# Fitting a minibinder to a Pectobacteriaceae lectin

The starting design is a helical minibinder of 66 residues that lays helices 1 and 4 across the strands of its target, a lectin from Pectobacteriaceae.

Starting design: MDLVEAFKQFFNPKQLKKLKRVYENGDEEAFEELKEESGGLSEESVRQFLKIFKAADGDEVFEAIE

Target: MKIINVLIVVNTTETLTSGNITNNAYLVDNNGFIGSWGEGGSTLHTVAQDGDQIQWHAVPVSLRGDVTITGFSGQMVEQAICQPQNEAANGNPWLGRVESRGQFSFFSYEVNVRIGEKTFSLNSAIDVV

Co-folded model of the target and the binder:
């Protein structure tokens, strides 16, 4: 069992101006050398094993911005492979344990975030190996 | 948590210095060292962090770290 950190960095000003979070967000994890991929303009695929814990942090790219994770949805959640919960008062981190249920596949998910009064969704995936 | 604290969770001080050299000067040796160091960073991950530095005005971020 290991702890995987996923960092979501959002250019909140450009997201609000353009209405497009996908082109103004940067997703990275600390497990990329082992197999995680998709950084730099495609959907992040975090490689994880059964029993791993994933921690998500969302932060603005500007020291003056603000972005908050409000929840998770998609295949990963619907199939109960990982169901992140927020236990911290400031909205970071969200924590979820990977429960593979004997499946070795990709499970997509959305990270729902709030910037000001608006909500946006970022697409990502876990690759259970 | 802010961007500075988030970066400290992914990099130790030695790695942050190398990231700064890659960002500022295109230091290929520092880039290769970051890729070879443990912690699960891939070439794609390092390039993503460099994009984050550019978007955040990397000098401001490094000054806050130091």

In helix 1, Leu3, Ala6 and Phe10 cover a patch that includes target Leu7, Val9 and Val59. In helix 4, Gln48 and Phe49 meet target Val28, while Ile52 rests against target Val9 and Tyr26.

All structures and binding outcomes here are computed, not measured, and may be mistaken. Each design changes the incumbent, the best binder so far. Residues belong to the binder unless marked as the target's.

## Helix 4 and the periphery

What follows from changing glycine 39 to lysine, serine 45 to threonine, isoleucine 52 to lysine and alanine 56 to leucine?

Result: The design is predicted to bind worse. It cannot be placed reliably, so its contacts are unknown. Putting a charge where Ile52 meets target Val9 and Tyr26 is one plausible cost.

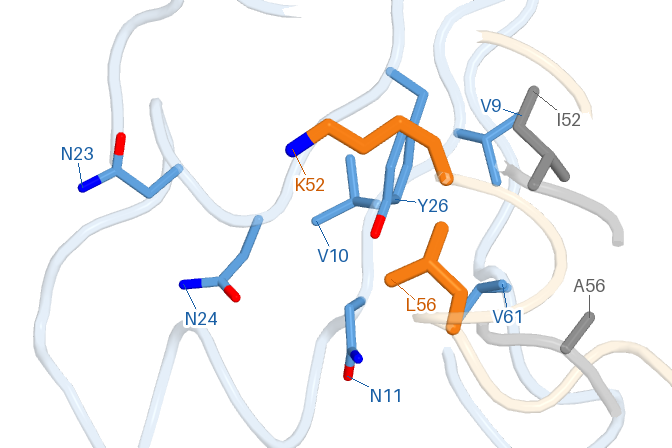
Isoleucine 52 to lysine and alanine 56 to leucine, overlaid on the earlier pose near target Val9, Tyr26 and Val61, with old side chains gray, new ones orange and target residues blue. Here and below, any dashes link polar atoms that lie close in one sampled model; the text goes by what most predictions agree on, which may be fewer bonds.

What about glycine 39 to tyrosine with glutamate 60 to glutamine?

Result: The pair is predicted to be tolerated, without gain, so the incumbent stays. Loop position 39 still finds no lasting partner, while position 60 in helix 5 loses only a glancing touch on target Leu63.

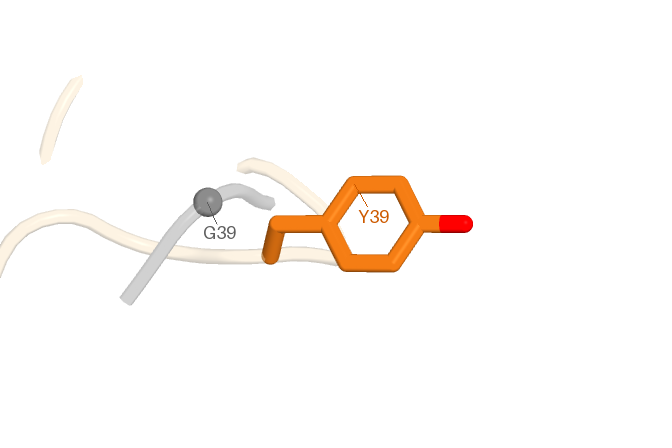
Glycine 39 to tyrosine, with the old binder overlaid on the new pose and no target residue nearby.

## The amino terminus and the contact helices

How does the binder fare with aspartate 2 to asparagine, phenylalanine 7 to leucine and alanine 64 to arginine?

Result: It is predicted to bind better and becomes the incumbent. Asn2 in the opening loop and Arg64 in helix 5 both settle against target Leu63, and covering that nonpolar side chain may explain the gain. Position 7 stays off the interface.

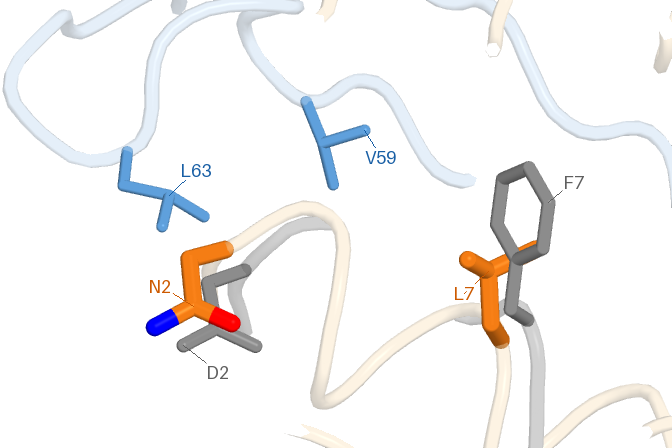
Aspartate 2 to asparagine and phenylalanine 7 to leucine, with target Val59 and Leu63.

What do glutamine 9 to isoleucine and glutamine 48 to threonine do?

Result: They are computed to be favorable, and both are kept. Ile9 lies against target His57, which glutamine only grazes, and Thr48 retains target Val28. Compact, branched side chains may settle here more readily than flexible glutamines.

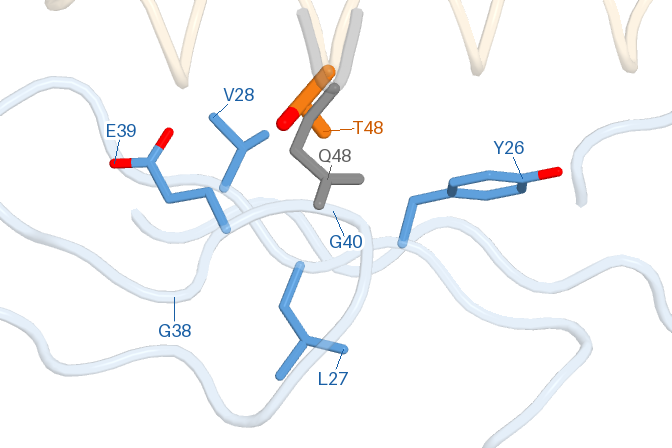
Glutamine 48 to threonine beside target Val28, Glu39 and Gly40.

Does changing leucine 3 to phenylalanine and glutamate 60 to histidine matter?

Result: This is a poorer predicted binder. Phe3 adds target Val9, but position 60 lets go of target Leu63 and Lys51 leaves target Tyr26, losses that may outweigh the addition.

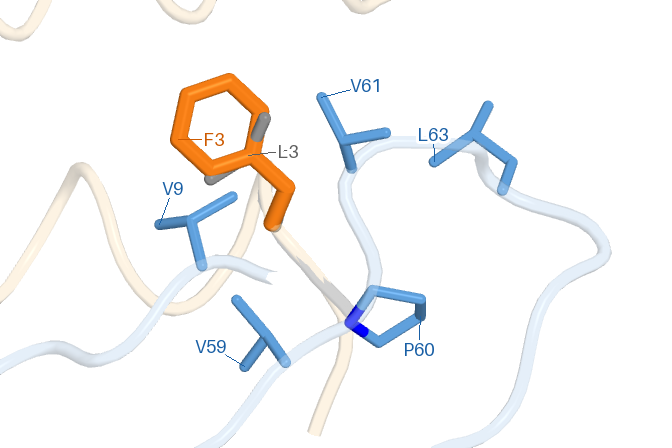
Leucine 3 to phenylalanine near target Val9 and Val59.

What comes of asparagine 2 to leucine with phenylalanine 49 to leucine?

Result: By the model, binding is less likely. Position 2 keeps target Leu63, whereas Leu49 loses the ring's contacts with target Leu7 and Val28. The smaller side chain probably cannot span that patch.

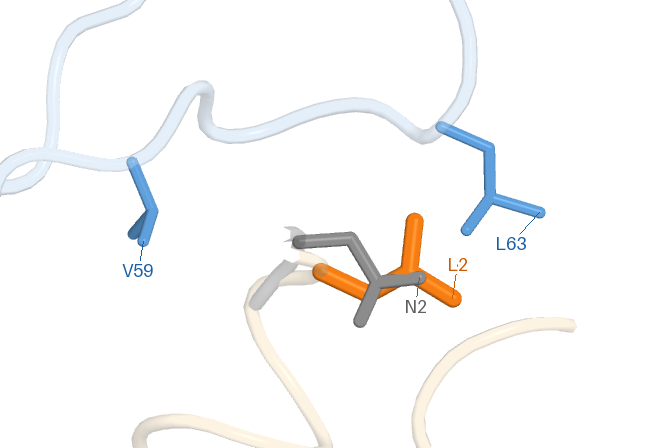
Asparagine 2 to leucine beside target Val59 and Leu63.

And leucine 3 to tyrosine with isoleucine 9 to methionine?

Result: The design is predicted to bind far worse. Tyr3 adds target Val9 and Met9 adds target Asn5, but Phe10 loses target Val6 and His57. Both rings tried at position 3 accompany lost Phe10 contact, suggesting that bulk there shifts helix 1.

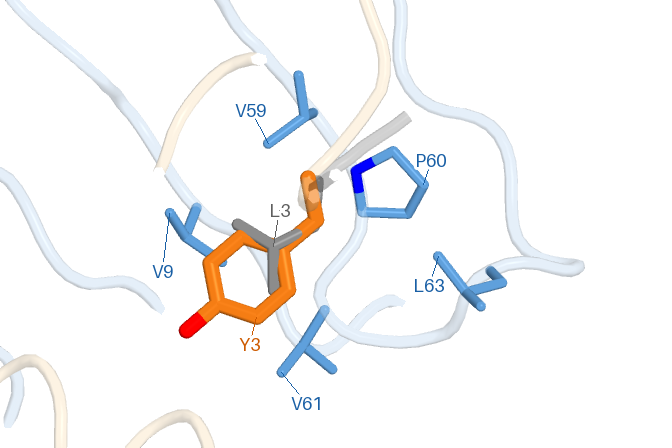
Leucine 3 to tyrosine near target Val9 and Val59.

## Along helix 4 and its neighbours

How do serine 45 to alanine and phenylalanine 53 to leucine compare with the incumbent?

Result: They are predicted to be advantageous and carry forward. Ala45 gives up serine's hydrogen bonds to target Glu39, and position 53 remains out of contact. The benefit may arise elsewhere, as Met1, Ala6 and Ile9 gain target His57, Leu7 and Asn5, respectively, though Leu3 and Phe10 lose some contact.

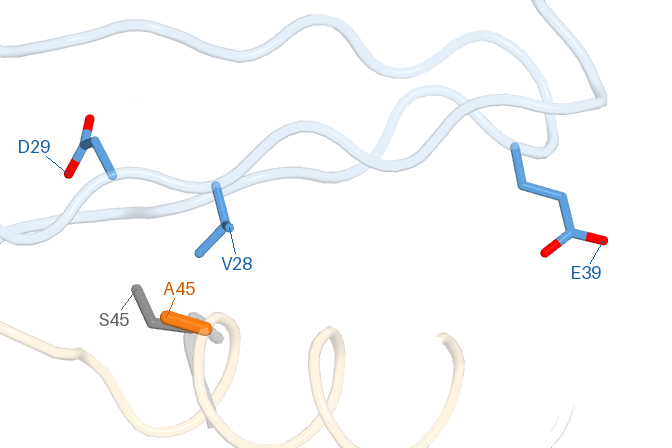
Serine 45 to alanine near target Val28, Asp29 and Glu39.

What happens with glycine 39 to aspartate, leucine 50 to valine, alanine 55 to glutamate and glutamate 66 to glutamine?

Result: This better predicted binder takes over as incumbent. Where alanine simply touches target Tyr26, Glu55 hydrogen-bonds to target Asn11 and Tyr26 and lies along target Val61. Its reach and polar tip are the likeliest cause, since the other changed residues make little or no contact, but its effect is not isolated.

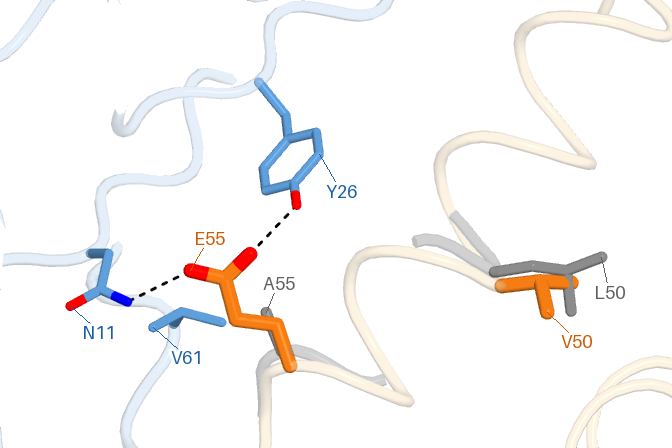
Alanine 55 to glutamate and leucine 50 to valine, with target Asn11, Tyr26 and Val61.

Where do valine 4 to alanine and glutamate 55 to isoleucine lead?

Result: Predicted binding is about the same, and neither is adopted. Position 4 still only brushes target Leu63. Ile55 loses the hydrogen bonds but keeps target Tyr26 and Val61, so nonpolar contact may compensate.

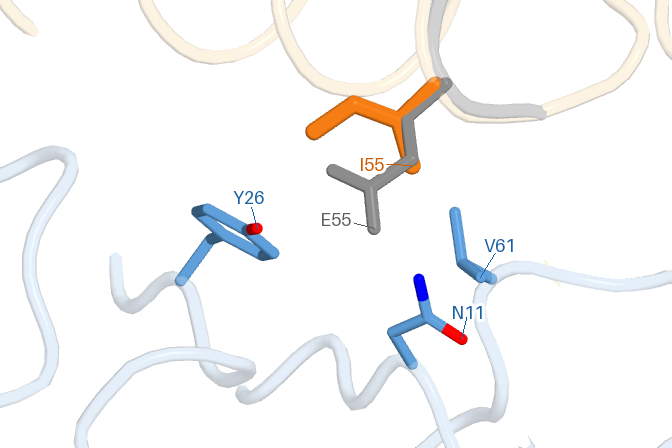
Glutamate 55 to isoleucine beside target Asn11, Tyr26 and Val61.

What of alanine 6 to isoleucine, phenylalanine 49 to valine, lysine 51 to tyrosine and arginine 64 to methionine?

Result: The set is predicted to be severely damaging. Val49, like leucine earlier, loses target Leu7 and Val28. Ile6 reaches target His57 as Met1 and Ile9 leave it, which suggests crowding. Tyr51 and Met64 still meet target Tyr26 and Leu63.

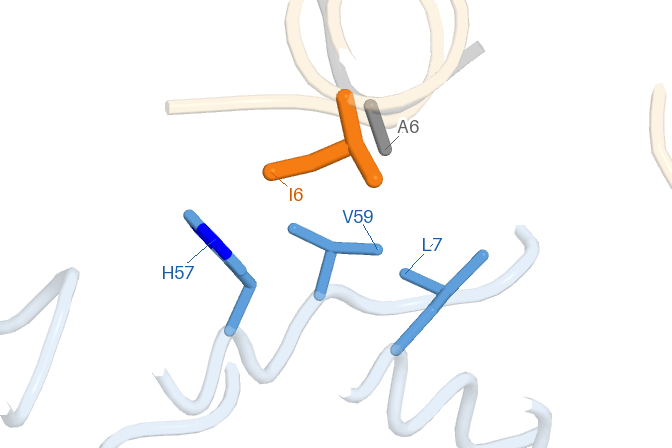
Alanine 6 to isoleucine among target Leu7, His57 and Val59.

How does the model judge asparagine 2 to valine with isoleucine 52 to phenylalanine?

Result: It finds binding far less likely. Val2 loosens from target Leu63. Phe52 adds target Val28, but Thr48 loses target Tyr26 and Glu55 sits less closely against target Asn11, as though the ring displaces its neighbours.

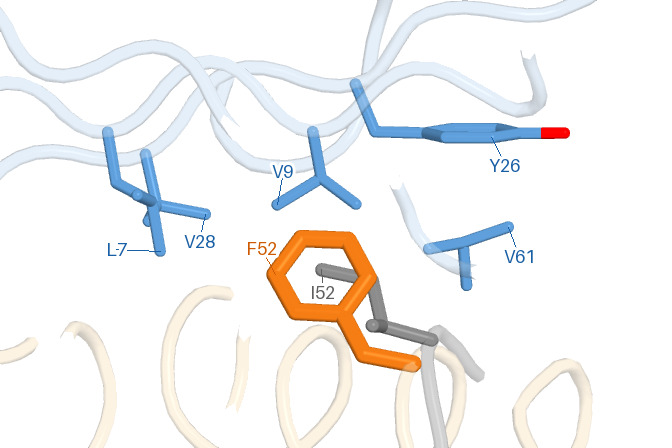
Isoleucine 52 to phenylalanine near target Val9, Tyr26 and Val28.

What if the changes are valine 4 to isoleucine, threonine 48 to leucine, isoleucine 52 to valine and glutamate 55 to histidine?

Result: A much poorer predicted binder emerges. Ile4 meets target Leu63 as Asn2 leaves it, and Leu48 adds target Gly40. Val52 and His55 both lose target Tyr26, and uncovering that ring may be the main cost.

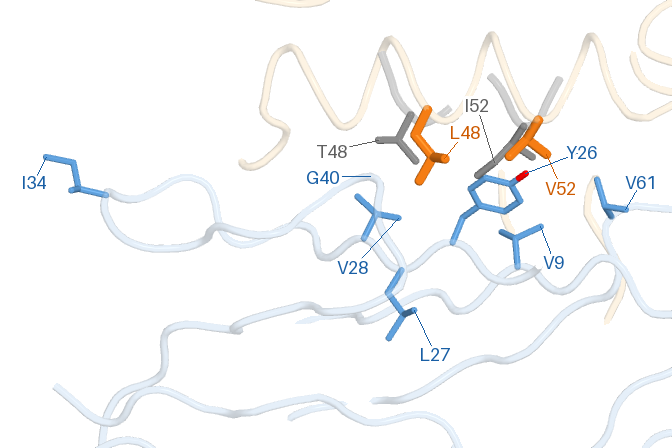
Threonine 48 to leucine and isoleucine 52 to valine, with target Val9, Tyr26 and Val28.

## The rim and the nonpolar centre

What is the effect of alanine 45 to arginine with glutamate 60 to tryptophan?

Result: It is computed to be unfavorable. Arg45 forms salt bridges with target Asp29 and Glu39, but Trp60 forfeits the one with target Arg64. The loop at Gly40 and Leu41 also loses target Asn31 and Asn30. The new charge pairs apparently do not repay these losses.

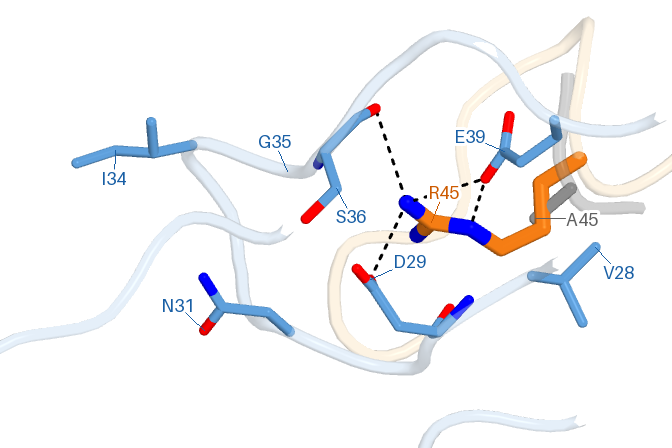
Alanine 45 to arginine near target Val28, Asp29 and Glu39.

Do methionine 1 to serine, lysine 18 to leucine and glutamate 63 to arginine shift the balance?

Result: They are computed to be neutral, and the incumbent stands. Ser1 trades contact with target His57 and Val59 for a hydrogen bond to target Asn92, perhaps an even exchange. Positions 18 and 63, in helices 2 and 5, lie off the interface.

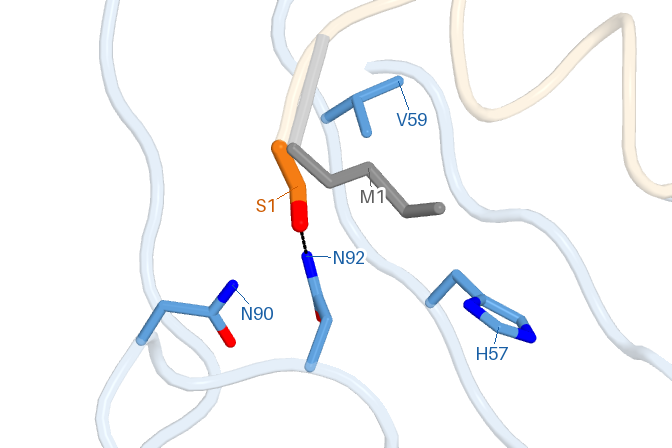
Methionine 1 to serine beside target His57, Val59 and Asn92.

How about asparagine 2 to serine, serine 42 to tryptophan and isoleucine 52 to phenylalanine?

Result: The combination is computed to be strongly unfavorable. Phe52 adds target Trp37 and Val61, but Ser2 only skims target Leu63. Trp42 finds no partner, and its loop loses the backbone hydrogen bonds from Gly40 to target Asn31 and Gly32. Any of the three could contribute.

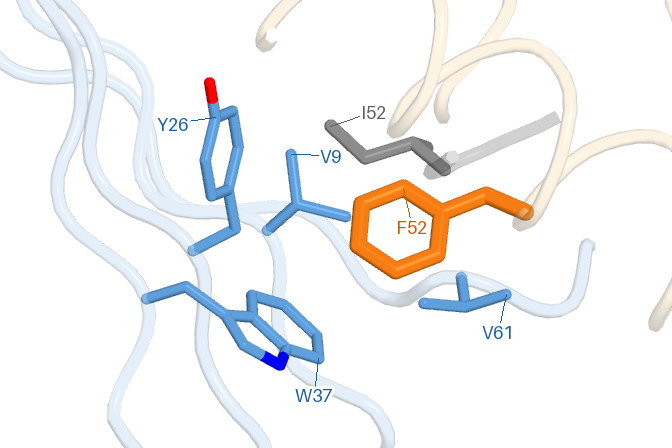
Isoleucine 52 to phenylalanine among target Val9, Tyr26, Trp37 and Val61.

What does pairing isoleucine 9 to threonine with glutamate 55 to isoleucine do?

Result: The design is predicted to bind worse. Thr9 loses target His57 and scarcely reaches target Asn5. Ile55 again lacks the hydrogen bonds, but its earlier tolerance points to the smaller, more polar residue at position 9.

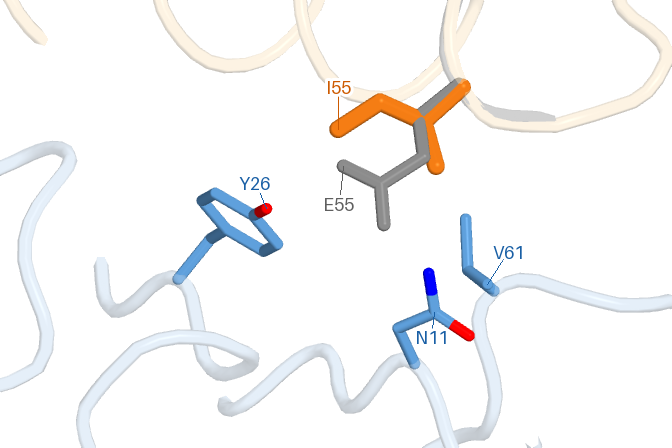
Glutamate 55 to isoleucine near target Asn11, Tyr26 and Val61.

How do lysine 51 to serine, isoleucine 52 to valine, glutamate 55 to aspartate and glutamate 60 to histidine fare?

Result: Together they are predicted to be damaging. Ser51 only grazes target Tyr26, Asp55 loses target Asn11, and His60 loses target Leu63 and Arg64, although Val52 keeps its partners. Lost reach and a lost charge pair are plausible causes.

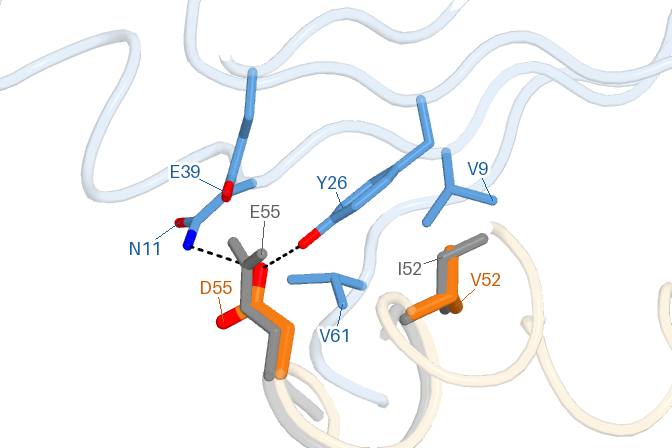
Glutamate 55 to aspartate and isoleucine 52 to valine, with target Val9, Asn11 and Tyr26.

What follows from phenylalanine 10 to leucine with alanine 56 to arginine?

Result: By the model, this design is far less likely to bind. No dependable pose emerges, so contacts cannot explain why. Removing the ring from target Leu7, or placing a large charged loop residue beside target Val61, could be responsible.

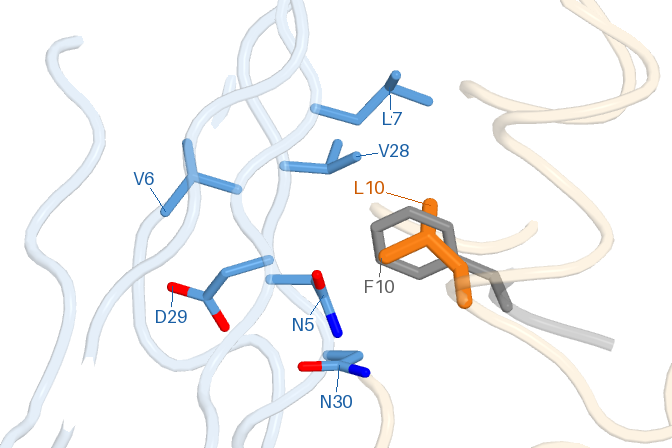
Phenylalanine 10 to leucine near target Asn5, Leu7, Asp29 and Asn30.

## The whole interface

The overall best design is predicted to bind far better than the start, with a confidently modelled interface. It carries Asn2, Leu7, Ile9, Asp39, Ala45, Thr48, Val50, Leu53, Glu55, Arg64 and Gln66.

Final design: MNLVEALKIFFNPKQLKKLKRVYENGDEEAFEELKEESDGLSEEAVRTFVKILKEADGDEVFERIQ

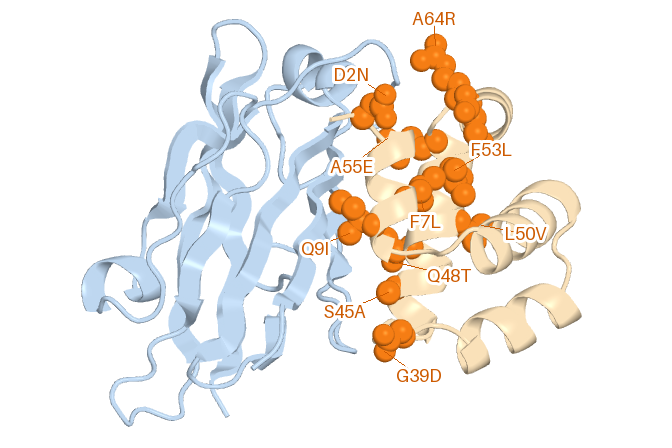
The final complex, with the target pale blue, the binder pale orange and side chains that differ from the start as orange spheres.

Because the changes come in groups, preferences at single positions are inferences. The predictions favor a closely fitted nonpolar centre: phenylalanines at 10 and 49 over target Leu7 and its surroundings, isoleucine at 52 against target Val9 and Tyr26, isoleucine at 9 against target His57, and compact residues at 6, 45, 48 and 56.

At the rim, they favor glutamate or isoleucine at 55 to span target Tyr26 and Val61, with Asn2, Glu60 and Arg64 around target Leu63 and the Gly40 backbone free to hydrogen-bond. They disfavor rings at 3 or 52, a charge at 52, and smaller side chains at 9, 10, 49 or 52. An added contact seldom helps predicted binding when established ones are lost with it.